# Questions Put to a Nanobody Facing an ArsR/SmtB Repressor-Family Protein

The target is an ArsR/SmtB family transcription factor from Alphaproteobacteria.

Target sequence: MQSGATGPAILDALGDPIRRLIYQRLSRRPSNVTNLAKGVPVSRSAVSHHLRVLRDALLVDVEVEGRHRVYSLRREGLEPLQGWIAEIGAARAAASGGRT

Starting nanobody, the first parent sequence: QVQLQESGGGLVQPGGSLRLSCAASGSIFDLILMGWYRQAPGKQRELVAAILDPGLTIYADSVKGRFTISRDNAKNTVYLQMNSLKPEDTAVYYCTALHVVDKRPYWGQGTQVTVSS

In silico complex, binder last:
Amino acid sequence: MQSGATGPAILDALGDPIRRLIYQRLSRRPSNVTNLAKGVPVSRSAVSHHLRVLRDALLVDVEVEGRHRVYSLRREGLEPLQGWIAEIGAARAAASGGRT
Amino acid sequence: QVQLQESGGGLVQPGGSLRLSCAASGSIFDLILMGWYRQAPGKQRELVAAILDPGLTIYADSVKGRFTISRDNAKNTVYLQMNSLKPEDTAVYYCTALHVVDKRPYWGQGTQVTVSS
């Protein structure tokens, strides 16, 4: 089983507004580069670059169907971010509530 | 700098409902993940629900089907609709928001939810 990316790495991957839009569209349905490019104000090659960044962050999967690449959301992709936020939350609670 | 203001907590009977709100102000354009964590006495803080962008939500297994998170982008406010409340939902609920530029979460002060007969 492939482990997830770190919380900071996921945060970096989702820092670009266009990349977040692409990620959102994939959360609704799997799609290829051509269809994704129709919904965003950037070139098809820019969409391919954004997808590579998302894939390297383990947020999307790619499957080859014939000659086409179909991208889909990796359901476990955000789990490391949730864990990282929980860790920061525990540290903050101790700092704010630990003084007498 | 981001400020988070929670509201909507209180006392409710088992089976009842509450709606929590969290309004964000300040550097709000760089917030990407708003959500709710809770902490019961003697327990660790746990994720309840989070929303990345409209249509992408995450829930803890213990609340799936009972709680719904939503976001009003115009008001930069996140809501947690809590239905079919159980005594084990009793906790302080903390609003969070993740800031992509500051690369850290921001937290509210918490709101108490108490479910008891």

Every structure and every verdict on binding below is computed; nothing here has been measured.

## 1. Round 1

Numbering each chain sequentially from its first residue, look at position 33 of the binder, in CDR1. What happens if we swap leucine 33 to aspartate?

A large predicted loss, so the parent sequence stays as it is. In the parent, Leu33 only grazes the target's Leu81 and Ile85, two nonpolar residues on a helix. With Asp33, the model no longer settles on a reliable placement. A light contact can still matter: the likely trouble is a negative charge set beside a greasy surface that offers it nothing in return.

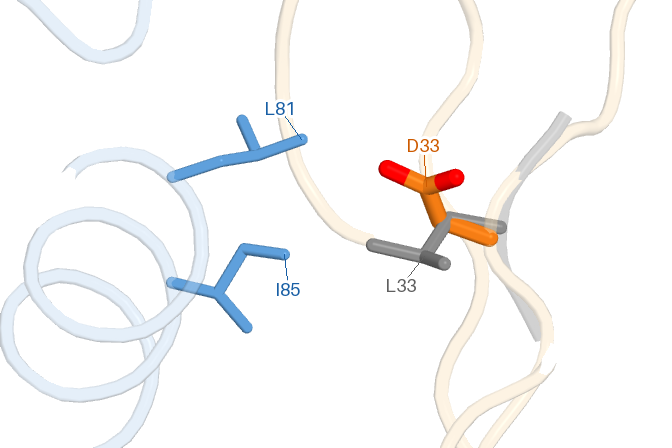
Leucine 33 to aspartate, with the variant laid onto the earlier design's pose: the old side chain is gray, the new one orange, and the target's Leu81 and Ile85 blue. The close-ups each come from a single predicted structure, whose polar contacts are dashed; the discussion ignores those that don't recur across predictions.

## 2. Round 2

Now move to CDR3, near the far end of the loop. What does the interface make of lysine 103 to asparagine?

This swap is predicted to weaken binding, though less drastically than the last one, and it is not carried forward. Lys103 rests against the target's Leu11 and forms a salt bridge with its Asp12. For Asn103 the model gives no dependable contacts. Asparagine is polar but uncharged, so it cannot replace that salt bridge, which probably accounts for at least part of the loss.

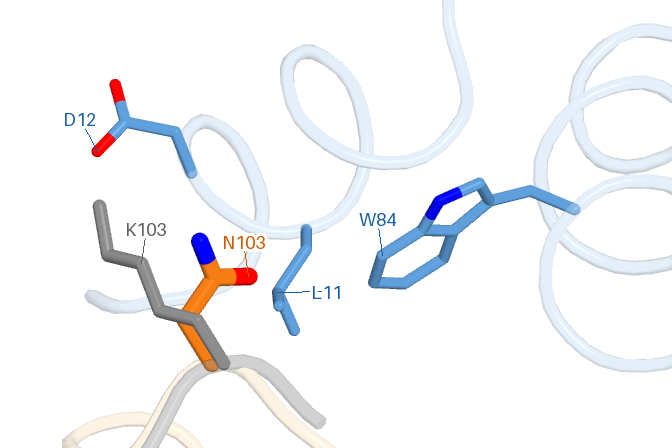
Lysine 103 to asparagine, shown with the target's Leu11, Asp12 and Trp84.

## 3. Round 3

Must position 103 carry a charge, then? Take two swaps together: lysine 103 to tyrosine, and leucine 33 to valine.

The modelled interaction comes out about as strong as before, and the parent sequence is kept. Tyr103 gives up the salt bridge but hydrogen-bonds to Asp12 and to the backbone of Pro8 and Asp12, while lying against Pro8, Leu11 and Trp84. Val33 makes only light contact, now with Leu11 and Ile85. The whole binder also shifts a little. Perhaps tyrosine's mix of polar and aromatic character makes up for the missing charge, but with two swaps at once we cannot separate their effects.

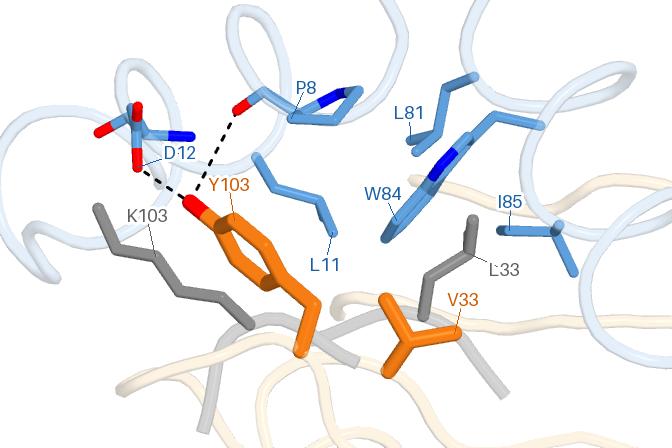
Lysine 103 to tyrosine and leucine 33 to valine, shown with the target's Pro8, Leu11, Asp12, Leu81, Trp84 and Ile85.

## 4. Round 4

Position 98 opens the CDR3 contact surface. Would a larger, aromatic side chain serve there? The swap is leucine 98 to phenylalanine.

No real change is predicted, so Leu98 remains in the parent sequence. Leucine sits against the target's Leu11, Leu81 and Trp84; phenylalanine keeps Leu11 and Trp84 but lets go of Leu81. Meanwhile the pose shifts: Leu33 now presses on Ile85, and the side chain of Tyr37 trades its hydrogen bond to the backbone of Gln82 for one to the backbone of Ile85. Both side chains are nonpolar, which may be why the site tolerates either.

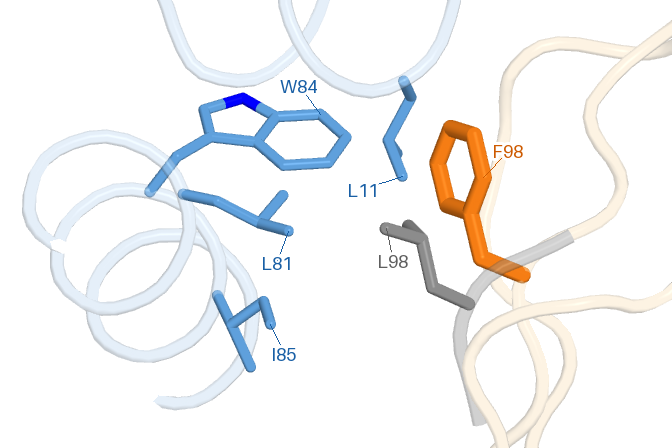
Leucine 98 to phenylalanine, shown with the target's Leu11, Leu81, Trp84 and Ile85.

## 5. Round 5

What about an aromatic ring in CDR2? Here the swap is leucine 56 to tyrosine.

Again the modelled interaction is essentially level with the parent sequence, which stands. Leu56 had lain against the target's Tyr23. Tyr56 turns to Leu73 and Leu78 instead. One nonpolar contact seems to have been exchanged for others, which would fit a result with no clear direction.

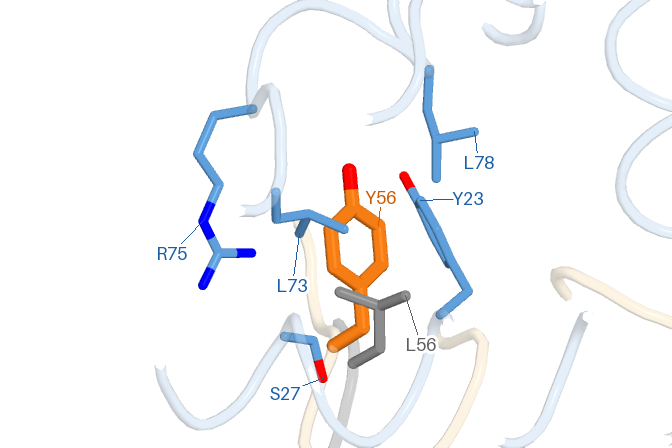
Leucine 56 to tyrosine, shown with the target's Tyr23, Ser27, Leu73, Arg75 and Leu78.

## 6. Round 6

Can the middle of the interface take polar groups? Two swaps go in together: isoleucine 32 to histidine in CDR1, and leucine 98 to aspartate in CDR3.

The modelled interface deteriorates badly, and neither swap is kept. Ile32 had covered Leu11 and the side chain of Arg20, while Leu98 had covered Leu11, Leu81 and Trp84. After the change, no trustworthy pose remains. Replacing two nonpolar side chains with polar or charged ones plausibly strips away much of the greasy contact, but the pair does not reveal which swap costs more.

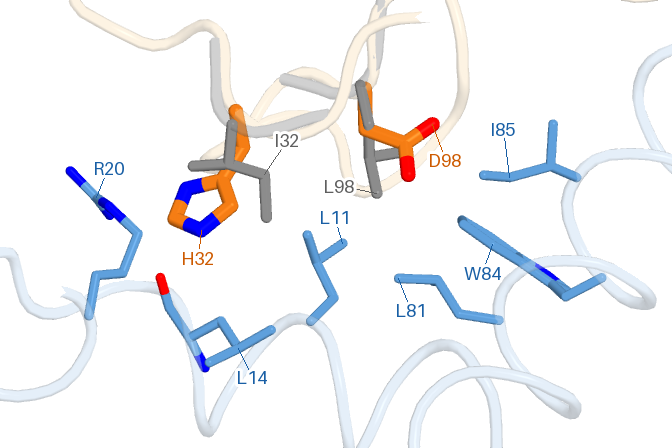
Isoleucine 32 to histidine and leucine 98 to aspartate, with the variant laid onto the earlier design's pose, shown with the target's Leu11, Leu14, Arg20, Leu81, Trp84 and Ile85.

## 7. Round 7

Near the end of CDR3 sits a proline. What if it becomes a more flexible nonpolar residue, by swapping proline 105 to leucine?

A large predicted gain: Leu105 enters the parent sequence. Yet the contacts do not obviously explain it. Pro105 touched Trp84 and Ile88, whereas Leu105 keeps only Ile88. The pose shifts, bringing Leu33 onto Ile85 and Tyr37's side-chain hydrogen bond to the backbone of Ile85. Much the same shift came with phenylalanine 98, without any gain, so it cannot be the full story.

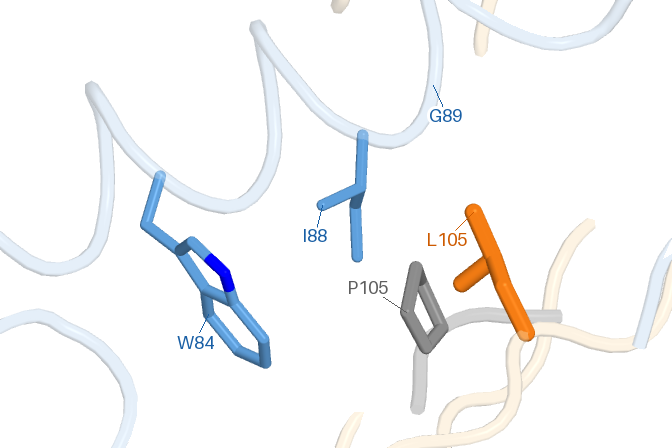
Proline 105 to leucine, shown with the target's Trp84, Ile88 and Gly89.

## 8. Round 8

Back to position 103, this time with a rigid residue: lysine 103 to proline, joined by tyrosine 59 to phenylalanine at the edge of CDR2. How does the new parent respond?

The pair is predicted to weaken binding severely, and the parent keeps both original residues. In it, Lys103 lies along Pro8, Leu11 and Trp84 and forms its salt bridge with Asp12; Pro103 retains only Trp84. Phe59 still makes the backbone hydrogen bond to Gln82 that Tyr59 made. The lost charge is a reasonable suspect, though tyrosine 59's missing hydroxyl was never tested separately here.

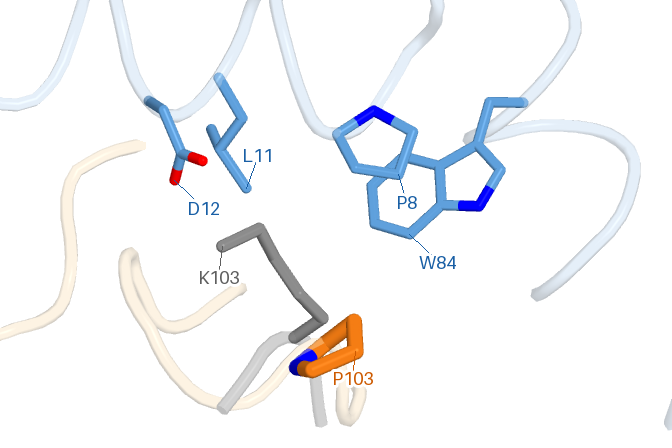
Lysine 103 to proline, shown with the target's Pro8, Leu11, Asp12 and Trp84.

## 9. Round 9

Tyrosine made little difference at position 56. Will a small polar residue do as well? The swap is leucine 56 to asparagine.

It is a large predicted loss, and Leu56 stays. The parent's leucine covers Arg20 and Tyr23, while Asn56 moves to Leu78. The shifted pose even picks up contacts elsewhere, including a hydrogen bond from the binder's Asp53 to the target's Ser27, but these do not rescue it. Asparagine's polar amide is probably a poor substitute for a nonpolar or aromatic side chain here.

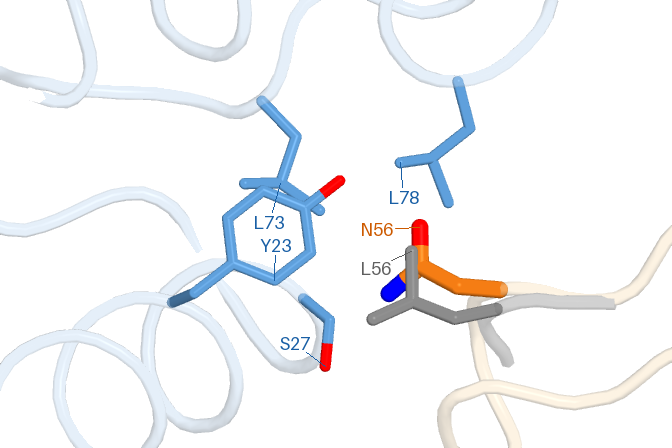
Leucine 56 to asparagine, with the old binder laid onto the new pose, shown with the target's Tyr23, Ser27, Leu73 and Leu78.

## 10. Round 10

How much does a single CDR2 side chain contribute? Swap isoleucine 58 to glycine and it is all but erased.

The modelled interaction gets far weaker, so Ile58 is retained. That isoleucine had rested on the target's Leu81 and Gln82; with glycine there, the model finds no convincing pose. Glycine has no side chain to fill the space, and the simplest inference is that this patch needs nonpolar bulk.

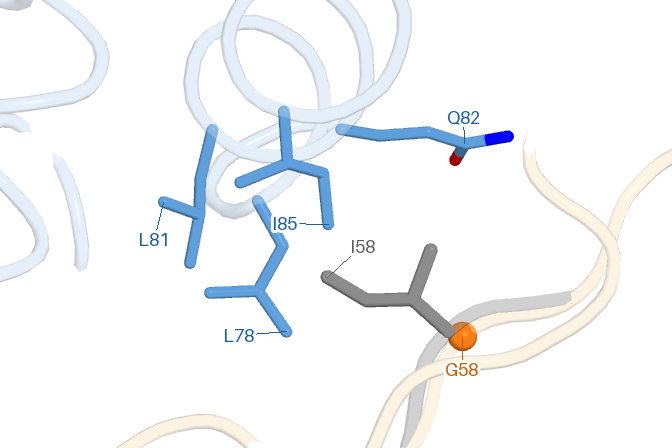
Isoleucine 58 to glycine, with the variant laid onto the earlier design's pose, shown with the target's Leu78, Leu81, Gln82 and Ile85.

## 11. Round 11

Keep the bulk at position 58 but change its shape: isoleucine 58 to leucine. Alongside it, swap valine 101 to lysine in CDR3. Does the pair help or hurt?

The modelled interface improves, and both swaps join the parent sequence. Leu58 keeps Leu81 and Gln82 and adds Leu78, while Asp53 of the binder newly rests on Arg20. Position 101 has no lasting contact with the target before or after. Leucine's different branching may let it cover more of the helix, but the contribution of Lys101 cannot be ruled out.

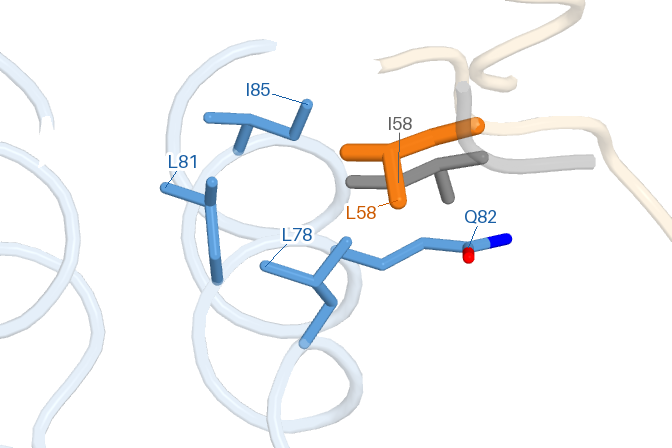
Isoleucine 58 to leucine, shown with the target's Leu78, Leu81, Gln82 and Ile85.

## 12. Round 12

If nonpolar bulk suits position 58, does it also suit position 50, at the start of CDR2? Try alanine 50 to isoleucine.

Here the prediction is a heavy loss, and Ala50 remains. Ala50 barely meets the target's Ile85; Ile50 makes firmer contact with it. But Leu58 loses Leu81, and Leu98 loses Trp84. The larger side chain perhaps crowds its neighbors, so that one contact is gained at the expense of others.

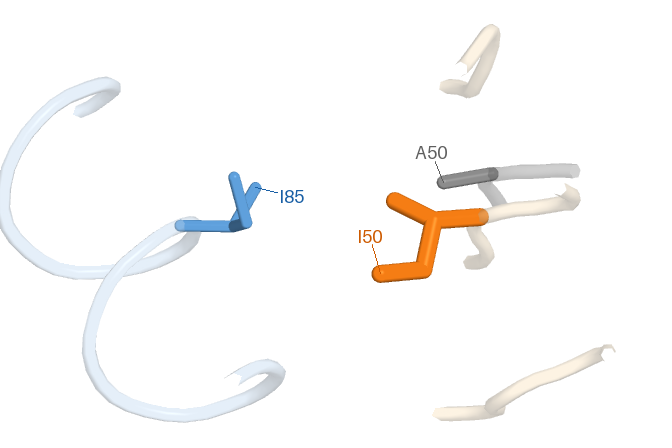
Alanine 50 to isoleucine, shown with the target's Ile85.

## 13. Round 13

Suppose polar and nonpolar trade places within CDR3: leucine 98 to asparagine, and lysine 103 to leucine. Does the interface accept the exchange?

It is predicted to suffer greatly, and the parent sequence is unchanged. Leu98 had covered Leu11 and Trp84, but Asn98 only brushes Leu11. Leu103 holds on to Trp84 while losing Pro8, Leu11 and the salt bridge with Asp12. Each position may have received the wrong polarity for its surroundings, though the two effects remain entangled.

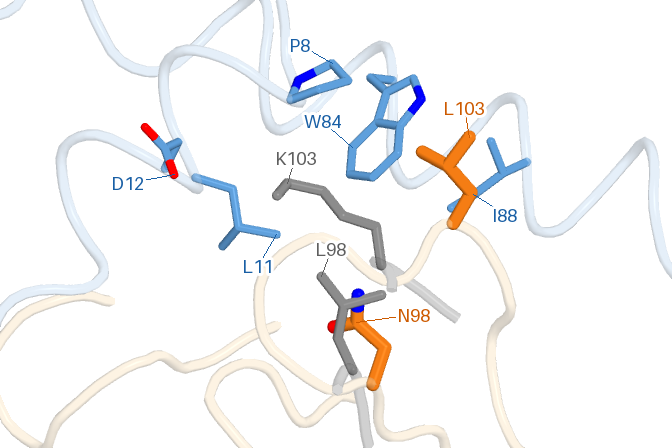
Leucine 98 to asparagine and lysine 103 to leucine, shown with the target's Pro8, Leu11, Asp12, Trp84 and Ile88.

## 14. Round 14

Both of the next swaps stay nonpolar: leucine 52 to alanine in CDR2, and leucine 105 to isoleucine in CDR3. Is being nonpolar enough?

Apparently not for the pair, which brings a large predicted loss and is set aside. Leu52 had covered the target's Leu14 and Arg20, and Leu105 had met Ile88; the model offers no reliable pose for the variant. Alanine's smaller size probably leaves some of that surface uncovered, but isoleucine 105 may share the blame.

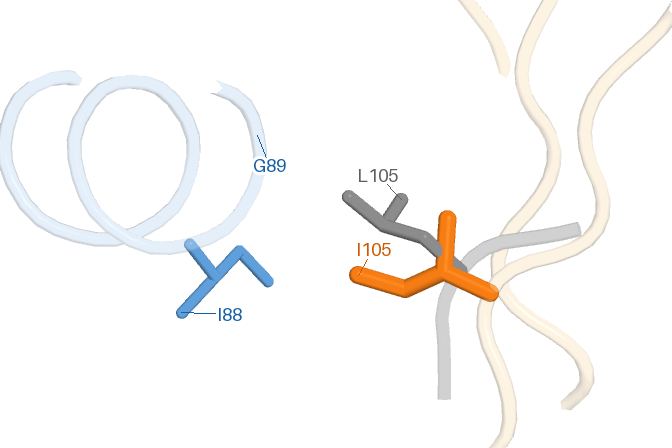
Leucine 105 to isoleucine, with the variant laid onto the earlier design's pose, shown with the target's Ile88 and Gly89.

## 15. Round 15

If a smaller residue is one test of position 52, what about a larger one? The swaps are leucine 52 to tyrosine and proline 54 to glutamine, both in CDR2.

The modelled interaction becomes much weaker, and neither is carried forward. Tyr52 leaves Leu14 and Arg20 for Leu78 and Leu81. Gln54 preserves the backbone hydrogen bond to Gln24 that Pro54 made, and touches Arg20 too. Still, the pose shifts and Leu33 comes away from Ile85. Tyrosine's bulk may not fit where leucine did, but the pairing leaves that uncertain.

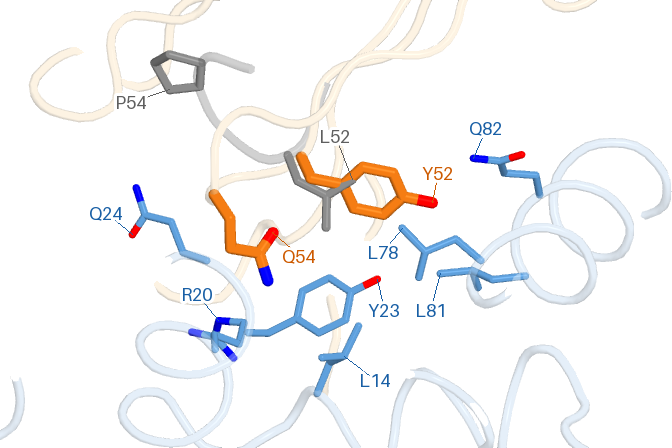
Leucine 52 to tyrosine and proline 54 to glutamine, with the old binder laid onto the new pose, shown with the target's Leu14, Arg20, Tyr23, Gln24, Leu78, Leu81 and Gln82.

## 16. Round 16

Return to position 56 with a branched nonpolar residue: leucine 56 to isoleucine. In the same round, swap aspartate 102 to threonine in CDR3. What should we expect?

A predicted gain, and both swaps enter the parent sequence. The contacts do not say why. Ile56 touches Arg20, Tyr23 and Gln24, exactly as Leu56 did, and position 102 has no lasting contact with the target in either version. The improvement belongs to the pair, with its source unresolved.

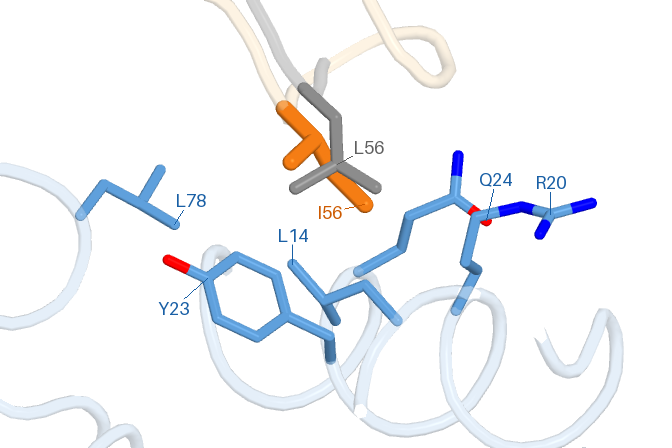
Leucine 56 to isoleucine, shown with the target's Leu14, Arg20, Tyr23, Gln24 and Leu78.

## 17. Round 17

Can position 58 tolerate a polar side chain? Swap leucine 58 to asparagine, together with tyrosine 59 to phenylalanine.

The pair is predicted to weaken binding by a wide margin, so the parent sequence holds. Leu58 had covered Leu78, Leu81 and Gln82; Asn58 only skims Leu78 and Gln82. This time Phe59 also loses the backbone hydrogen bond to Gln82, and the pose shifts. Asparagine's polarity probably suits this largely nonpolar patch poorly, but its neighbor's change may contribute.

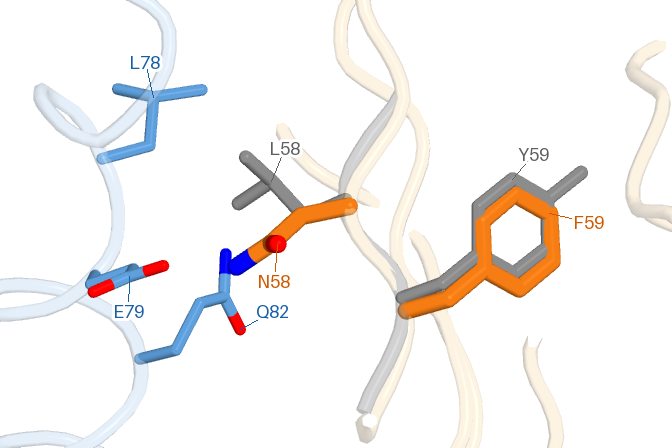
Leucine 58 to asparagine and tyrosine 59 to phenylalanine, with the old binder laid onto the new pose, shown with the target's Leu78, Glu79 and Gln82.

## 18. Round 18

What if two nonpolar CDR3 residues turn polar at once: leucine 98 to glutamate, and leucine 105 to serine?

Another large predicted loss, and both leucines stay. Glu98 gives up Leu11 and makes only slight contact with Trp84 and Ile88, while Ser105 reduces a firm contact with Ile88 to a faint one. A charge at one position and a small polar group at the other likely leave the nonpolar surface poorly covered, in proportions we cannot assign.

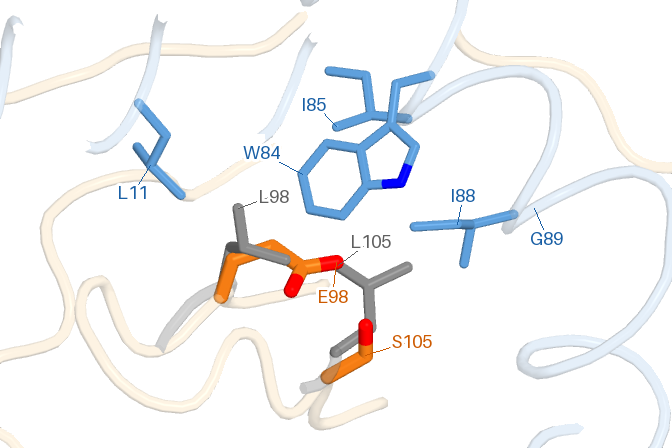
Leucine 98 to glutamate and leucine 105 to serine, shown with the target's Leu11, Trp84, Ile85, Ile88 and Gly89.

## The overall best

The best design is the parent sequence as it stood after round 16. It carries leucine 105, leucine 58, lysine 101, isoleucine 56 and threonine 102, and is predicted to bind far better than the starting nanobody.

Best design: QVQLQESGGGLVQPGGSLRLSCAASGSIFDLILMGWYRQAPGKQRELVAAILDPGITLYADSVKGRFTISRDNAKNTVYLQMNSLKPEDTAVYYCTALHVKTKRLYWGQGTQVTVSS

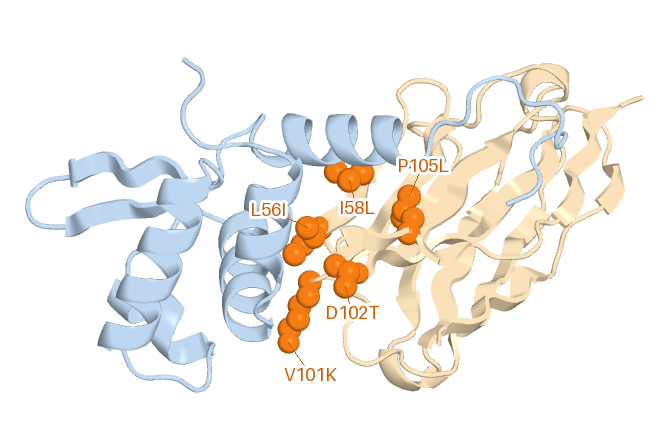
The whole final complex, with the target pale blue, the binder pale orange, and the side chains that differ from the start shown as orange spheres.

## What this target wants from a binder

The predictions favor a mostly nonpolar binding surface with a positive charge at one edge. In CDR3, position 98 wants a nonpolar side chain against Leu11 and Trp84: leucine and phenylalanine perform alike, while the polar and charged replacements all fail, though always alongside another swap. At 105, leucine clearly outdoes proline; isoleucine and serine appear only in losing pairs.

Position 103 favors lysine, which can pair with Asp12. Asparagine alone is worse, and proline and leucine fall in losing pairs. Tyrosine, tested with valine 33, holds level, so a charge may not be the only answer.

In CDR2, position 58 needs nonpolar bulk over Leu78 and Leu81: glycine alone is very costly, and leucine belongs to an improving pair. Position 56 accepts leucine, isoleucine or tyrosine, but not asparagine. Leucine is the safest choice at 52, since alanine and tyrosine both sit in losing pairs. Position 50 is best kept small.

In CDR1, avoid a negative charge at 33, and be wary of replacing the nonpolar residue at 32. Above all, count contacts with caution: isoleucine 50 gained one and lost badly, while leucine 105 gave one up and gained greatly.